Engineer: The target is a DUF3347 domain-containing protein, with this sequence: MRTITNFVITLAAVTLFAACSNPQKTAESNAHEGHSHAAGEGHAETTEKSVAAVSLKDDKLNAVYQHYVHLTNALVKGDVAEAKVAANAIELGAKDLANGASLASSVAKIGSAADVDAQRIAYAELSTNFIERVKASGLSSGEVYVDYCPMALNDKGASWLSNQKEIKNPYFGENMLACGEVKETIK

The starting design is a 65-residue minibinder: MDEEERKNERKIEKLMEWIRERIERNGGMTENDREIIKEVYEYLKKKMKDKERVEEMFEEFYREN

Co-folded model of the target and the binder:
């Protein structure tokens, strides 16, 4: 079994993180990159994203969706406090949405959860709601991906939305970051 | 093997079937599939008591492709 042996070897080689690293370069992302602060730097913001930014046709839903993206990223990091902040923003924005009470119920559970696992359970319910709403709205630019991981929620499986094809699993975070696949593309 | 371990083995088998389906769709194992398999292997070795059983199941999976 060469293949299995190979990934084990990779694990061992990593202990030499003098390069841990990248940090030197990180500086720039910015720098010429003033980044968010230097207004005048000409925004030499070279982003790898040449893909059009995601925008939904429903303006109010679009604003709330940005907080859903924030929530997803918080769960990828396993950051309970950041997830609560994002959930609170969704709850506030849901007041302007048709049948927004359904979103508010799910995000209230995220806001009151004791740990990230409880947040992820409620997030699955919220994601199902968002998937339906984003499909109904349609996009004015970009693409949104419906992702799925069969192991999520004790192998019940669960879905989520992302703006990128790259899988970053919010149900497992670092424990199984790559677990998932794009099931559907919303254009 | 206790009941929890049996449940975990069934979960592994379901996951392996999912990966086989991806391999068939893609016409072979992709780099992304290898990353998923590696992550699942490491995750399951943490969860299961019988570490050798996990290794055996994954070795068999690779042998079968």
């Amino acid at each position: 079994m060469r293949t299995i042996t190979n990934f084990v070897i990779t694990l061992a080689a990593v202990t030499l993180f003098a390069a841990c690293s990248n940090p030197q370069k990180t500086a720039e992302s910015n720098a010429h990159e003033g980044h968010s602060h230097a207004a005048g730097e000409g925004h030499a913001e070279t982003t790898e994203k040449s893909v059009a930014a995601v925008s939904l046709k429903d303006d109010k839903l679009n604003a709330v969706y940005q907080h859903y993206v924030h929530l997803t990223n918080a769960l990828v990091k396993g950051d309970v406090a950041e997830a609560k902040v994002a959930a609170n923003a969704i709850e506030l924005g849901a007041k302007d949405l048709a049948n927004g009470a359904s979103l508010a119920s799910s995000v209230a559970k995220i806001g009151s959860a004791a740990d990230v696992d409880a947040q992820r359970i409620a997030y699955a319910e919220l994601s199902t709601n968002f998937i339906e709403r984003v499909k109904a709205s349609g996009l004015s630019s970009g693409e949104v991906y419906v992702d799925y991981c069969p192991m999520a929620l004790n192998d019940k499986g669960a879905s989520w939305l992302s703006n990128q094809k790259e899988i970053k699993n919010p149900y497992f975070g670092e424990n199984m970051l790559a677990c998932g696949e794009v099931k559907e593309t919303i254009k | 093997m206790d009941e929890e371990e049996r449940k975990n083995e069934r979960k592994i088998e379901k996951l392996m079937e999912w990966i086989r389906e991806r391999i068939e769709r893609n016409g072979g194992m992709t780099e992304n599939d290898r990353e998923i398999i590696k992550e699942v292997y490491e995750y399951l070795k943490k969860k299961m008591k019988d570490k050798e059983r996990v290794e055996e199941m994954f070795e068999e999976f690779y042998r079968e492709n």

How does it sit on the target?

Analyst: The complexes are modelled, and every binding outcome is predicted from them rather than measured. The binder's first two helices lie against target loops and one strand residue, Glu181. On helix 1, Lys11 forms a salt bridge with target Asp155, and Leu15 rests on target Met151. Binder Trp18 covers target Pro150, Cys179, Gly180 and Glu181 and hydrogen-bonds to that glutamate, which also pairs with binder Arg22 and Arg25.

On helix 2, Glu35 and Ile36 meet target Ala178, while Glu39 lies along target Met176, Leu177 and Ala178. Binder Val40 touches target Met151 and Met176, and binder Tyr43 leans on target Asn175 and Met176. Helix 3 reaches the target's N-terminus through Glu59, Tyr62 and Arg63. This design is our first reference, meaning the best so far, on which each mutant is built and against which it is judged.

Engineer: What does p.Arg25Lys + p.Tyr62Phe do to the binder?

Analyst: Predicted binding is weaker. Lysine keeps the salt bridge to target Glu181, but phenylalanine loses tyrosine's contact with target Ile4. The pose shifts, taking binder Trp18 off target Cys179 and bringing binder Tyr43 onto target Met151. Either substitution could be responsible, conservative as both look.

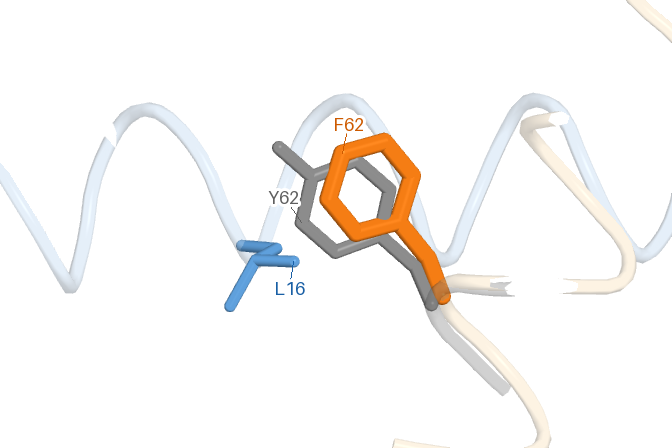
Binder p.Tyr62Phe is shown with target Leu16, with the old side chain gray, the new one orange and target residues blue. Throughout, dashed lines are the polar contacts of just the one model drawn; the text counts only contacts that most of the models share.

Engineer: And p.Glu39Val?

Analyst: It is predicted to diminish binding greatly. Binder Glu39 hydrogen-bonds to the backbone of target Leu177 and Ala178. Valine's short, nonpolar side chain cannot do that, which may be why the mutant has no reliable placement on the target.

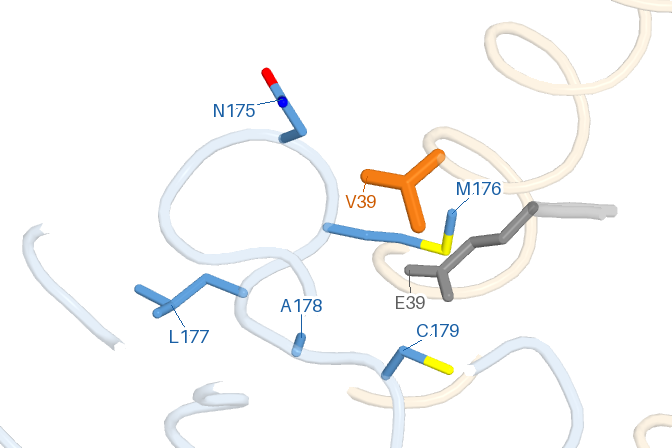
Binder p.Glu39Val is shown with target Met176, Leu177 and Ala178.

Engineer: How does p.Trp18Met + p.Glu35Leu fare?

Analyst: It underperforms badly in silico, and its pose is uncertain. Methionine lacks the broad ring that covers target Pro150 and the ring NH that can bond to target Glu181. Leucine removes a charge beside target Ala178. Losing tryptophan is a plausible cause, but the pair does not isolate it.

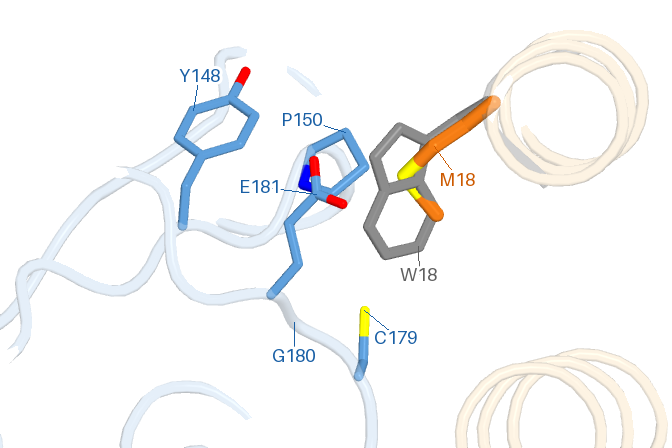
Binder p.Trp18Met is overlaid on the earlier pose, with target Pro150, Cys179, Gly180 and Glu181.

Engineer: What about p.Trp18Asn + p.Arg63Val?

Analyst: Predicted binding is far weaker, again without a dependable pose. Asparagine can hydrogen-bond but offers much less surface than tryptophan, and valine replaces an arginine that rests on target Met1. Either loss could matter.

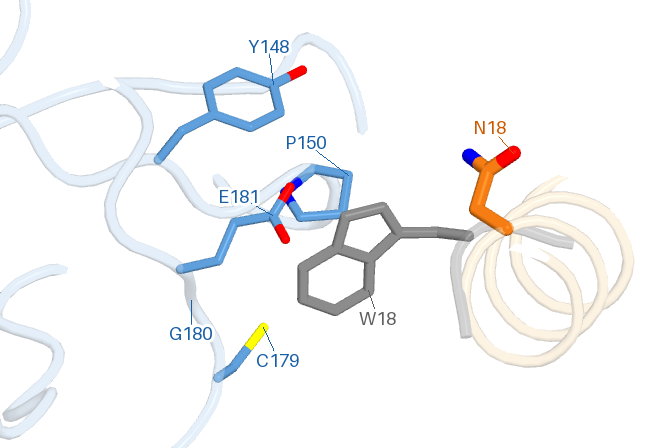
Binder p.Trp18Asn is overlaid on the earlier pose, with target Pro150, Cys179, Gly180 and Glu181.

Engineer: And p.Arg34Trp + p.Arg63Val?

Analyst: This pair is predicted to diminish binding sharply. Binder Arg34, on helix 2, has no stable target contact, and the mutant's placement is too uncertain to explain the drop. Since binder Trp18 is intact here, the shared p.Arg63Val cautions against blaming the previous result on tryptophan loss alone.

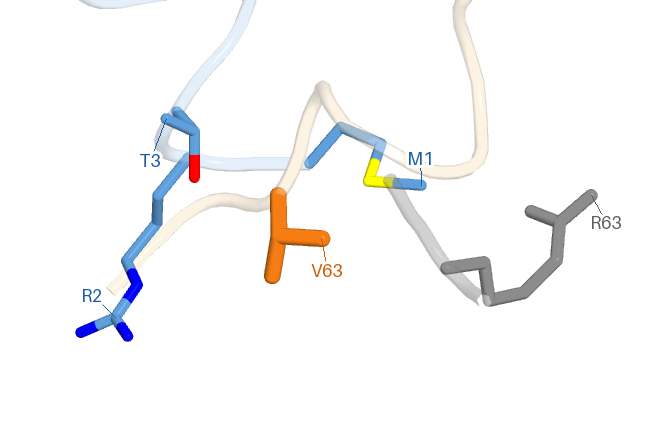
Binder p.Arg63Val is overlaid on the earlier pose, with target Met1, Arg2 and Thr3.

Engineer: What happens with p.Glu39Tyr?

Analyst: Predicted binding is much weaker, and no convincing pose emerges. Neither a large aromatic nor a small branched side chain replaces this glutamate, suggesting that the target's loop backbone favors the carboxylate's particular reach and ability to accept hydrogen bonds.

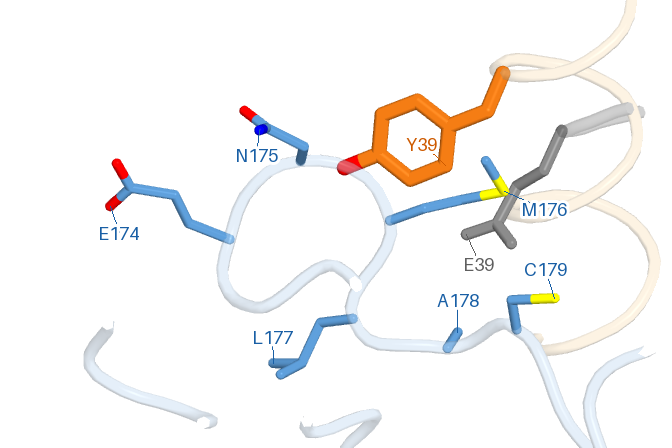
Binder p.Glu39Tyr is shown with target Met176, Leu177 and Ala178.

Engineer: How about p.Tyr41Leu + p.Tyr43Ala?

Analyst: The mutant underperforms in silico and cannot be placed with confidence. Alanine removes the ring lying against target Asn175 and Met176. Binder Tyr41 makes no lasting target contact, though it might support the fold, so the cause stays open.

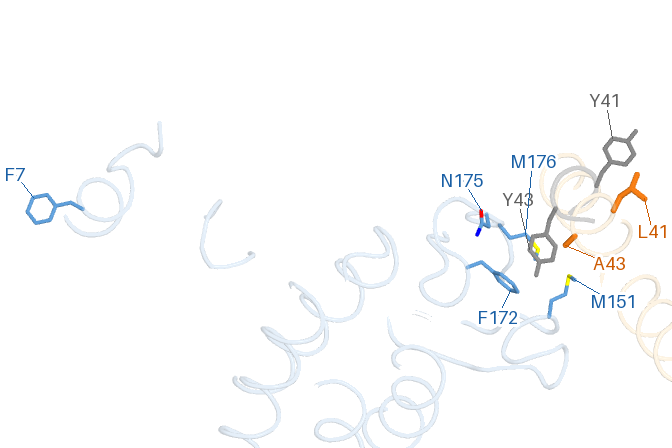
Binder p.Tyr41Leu + p.Tyr43Ala is shown with target Phe172, Asn175 and Met176.

Engineer: What comes of p.Lys14Pro + p.Glu59Arg?

Analyst: Weaker predicted binding, with the pose unresolved. Binder Lys14 only grazes target Asp155, but proline lacks a backbone NH and could distort helix 1. Arginine also reverses the charge of a residue touching target Met1. The starting design remains the reference.

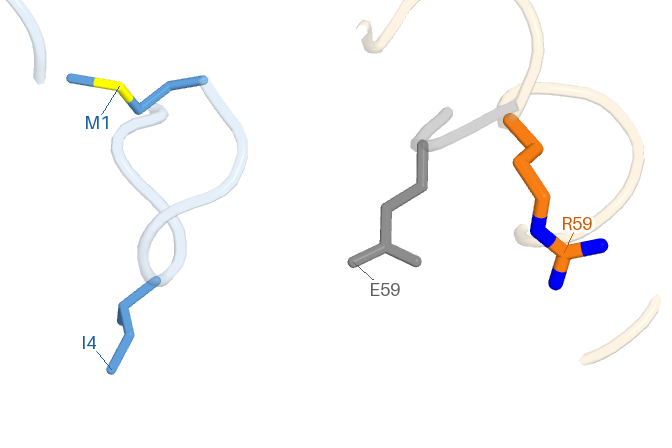
Binder p.Glu59Arg is shown with target Met1 and Ile4.

Engineer: And p.Glu5Asp?

Analyst: It is predicted to boost binding and becomes the reference. The substitution shortens an acidic side chain early in helix 1. The pose shifts, but neither residue consistently touches the target, so the contacts do not explain the gain.

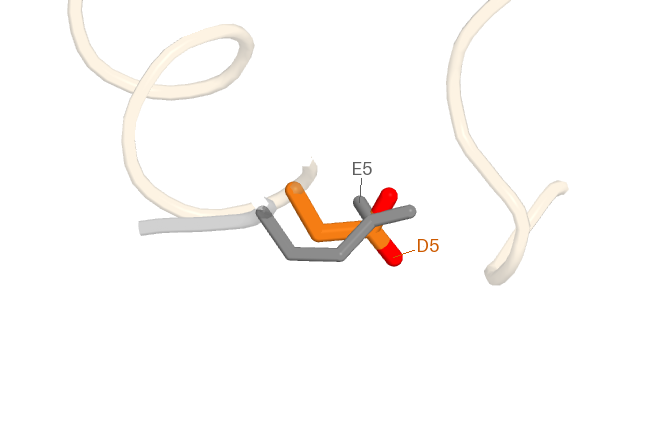
Binder p.Glu5Asp is shown with the old binder overlaid on the new pose and no target residue close enough to draw.

Engineer: What about p.Ile19Met + p.Val40Gly?

Analyst: Predicted binding is far stronger, and both substitutions join p.Glu5Asp in the reference. Binder position 19, on helix 1, has no persistent target contact before or after. At position 40, valine presses against target Met151 and Met176, whereas glycine only brushes Met176. The binder repositions, its Lys11 gaining a hydrogen bond to target Asn154 and its Lys14 settling against target Met151. Removing bulk may let the helices seat better, despite glycine's usual cost to helix stability, but neither substitution can be credited alone.

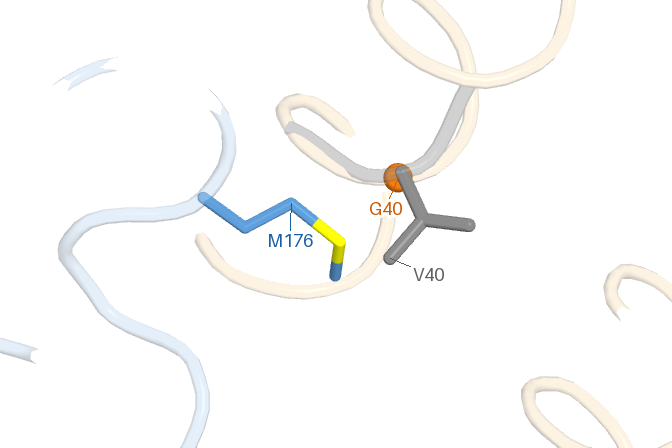
Binder p.Val40Gly is shown with target Met176, the old binder overlaid on the new pose.

Engineer: How does p.Asn8Gly + p.Glu35Lys compare?

Analyst: It roughly matches the reference in silico. Binder position 8, on helix 1, has no regular target contact either way, and Lys35 lies against target Ala178 as glutamate does. In a shifted pose, binder Lys11 trades its hydrogen bond to target Asn154 for one to the backbone of target Met151, and nestles against target Met151 and Asp155. Binder Lys14 leaves that methionine. The contacts gained in the previous mutant therefore look replaceable.

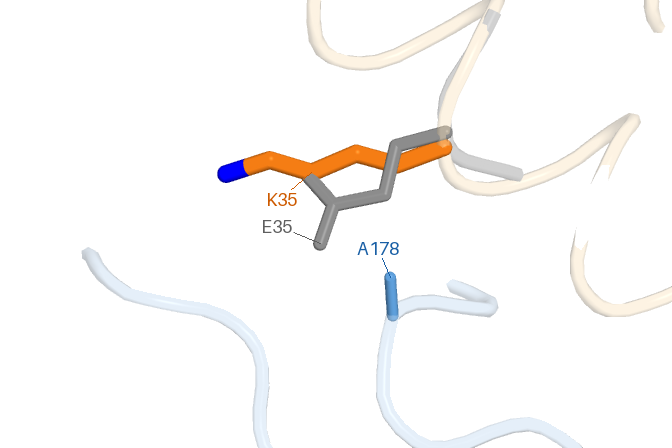
Binder p.Glu35Lys is shown with target Ala178, the old binder overlaid on the new pose.

Engineer: And p.Lys38Arg?

Analyst: Predicted binding is essentially unchanged. That fits a helix 2 substitution that preserves charge where neither side chain steadily engages the target.

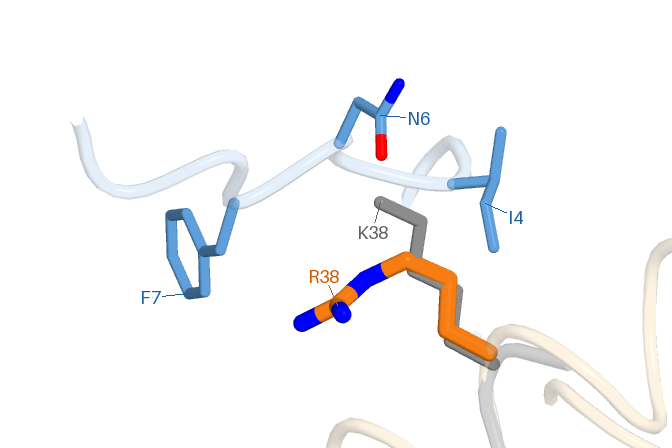
Binder p.Lys38Arg is shown with target Ile4, Asn6 and Phe7.

Engineer: What does p.Glu35Lys do alone?

Analyst: It performs about the same in silico. Contact with target Ala178 survives the charge reversal, so it probably relies on the methylene groups that both side chains offer.

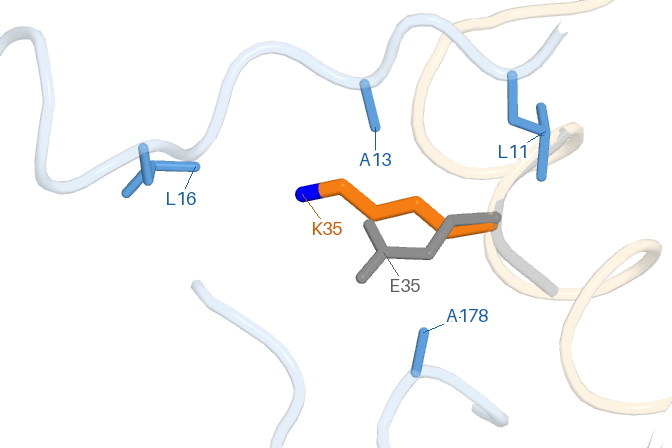
Binder p.Glu35Lys is shown with target Leu11, Ala13, Leu16 and Ala178, the old binder overlaid on the new pose.

Engineer: And p.Asn8Gly alone?

Analyst: Predicted binding holds level. Binder position 8 still has no firm contact, yet the pose moves, and binder Lys11 again swaps target Asn154 for the backbone of target Met151 while lying against that residue and target Asp155. This substitution thus suffices for the rearrangement, with no evident benefit.

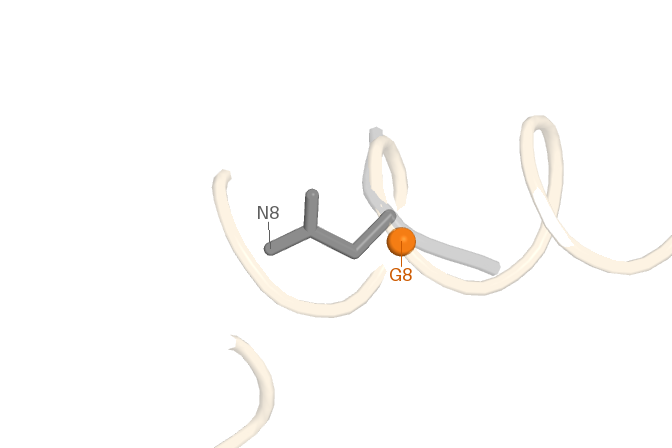
Binder p.Asn8Gly is shown with the old binder overlaid on the new pose and no target residue close enough to draw.

Engineer: What happens with p.Arg22Asn?

Analyst: It is predicted to diminish binding. The salt bridge to target Glu181 becomes a hydrogen bond from a neutral side chain. Binder Trp18 gains contact with target Met151, but that apparently does not make up for the lost charge pairing.

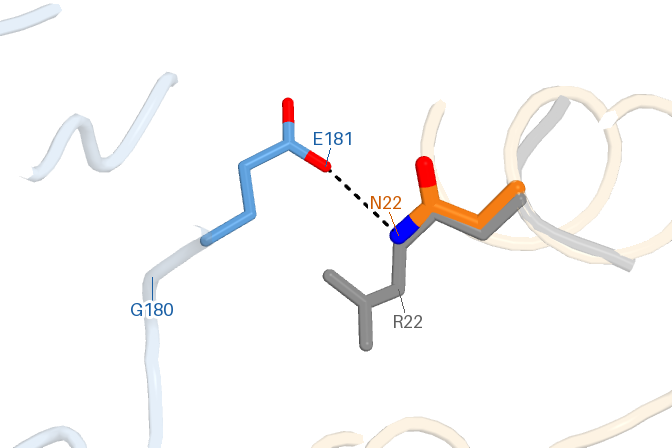
Binder p.Arg22Asn is shown with target Gly180 and Glu181.

Engineer: How about p.Glu35Lys + p.Glu55Arg?

Analyst: In silico it is on a par with the reference, which stays. Binder Lys35 now only skims target Ala178, and position 55, on helix 3, has no sustained target contact with either residue. Neither charge appears important to the interface.

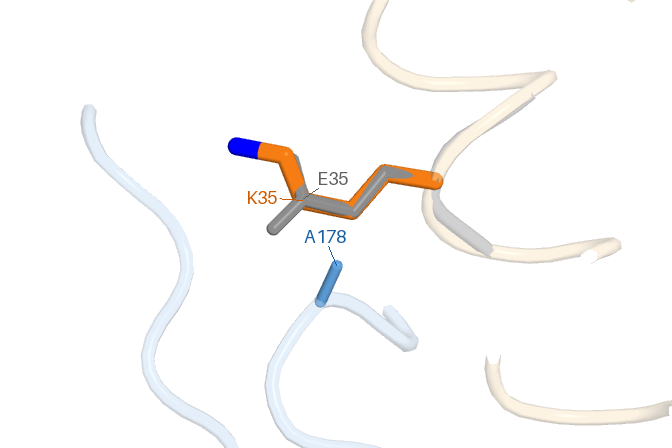
Binder p.Glu35Lys is shown with target Ala178, the old binder overlaid on the new pose.

Engineer: Which design is best overall?

Analyst: The one carrying p.Glu5Asp + p.Ile19Met + p.Val40Gly. Its predicted binding is far stronger than the starting design's, and its interface is modelled with confidence.

Its sequence is: MDEEDRKNERKIEKLMEWMRERIERNGGMTENDREIIKEGYEYLKKKMKDKERVEEMFEEFYREN

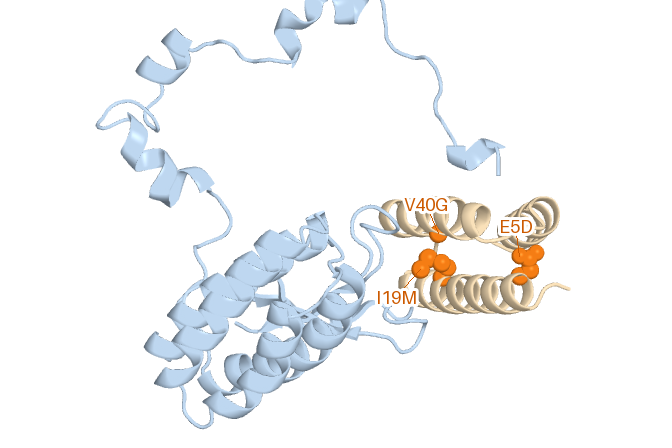
The whole final complex shows the target in pale blue and the binder in pale orange, with side chains that differ from the start as orange spheres.

Engineer: So what does this target want from a binder?

Analyst: The predictions favor an interface carried by helices 1 and 2. The clearest evidence, from single substitutions, supports glutamate at binder position 39 to accept hydrogen bonds from the backbone of target Leu177 and Ala178, and a positive side chain at binder position 22 to pair with target Glu181. Paired substitutions suggest, less firmly, keeping large aromatics: binder Trp18 over target Pro150 and Cys179 through Glu181, and binder Tyr43, which ends up against target Phe172, Asn175 and Met176.

Around these, binder Arg25 adds a salt bridge to target Glu181, and binder Lys11 engages target Asn154 and Asp155. Binder Lys14 and Leu15 supply hydrocarbon surface for target Met151, as binder Ile36 and Glu35 do for target Ala178, with either charge tolerated at position 35.

The predictions also favor glycine at binder position 40 together with methionine at 19, and aspartate at 5, although none forms a substantial target contact. They disfavor valine or tyrosine at 39 and asparagine at 22 and, more tentatively, losing the interface aromatics, putting proline within helix 1 or placing valine at 63.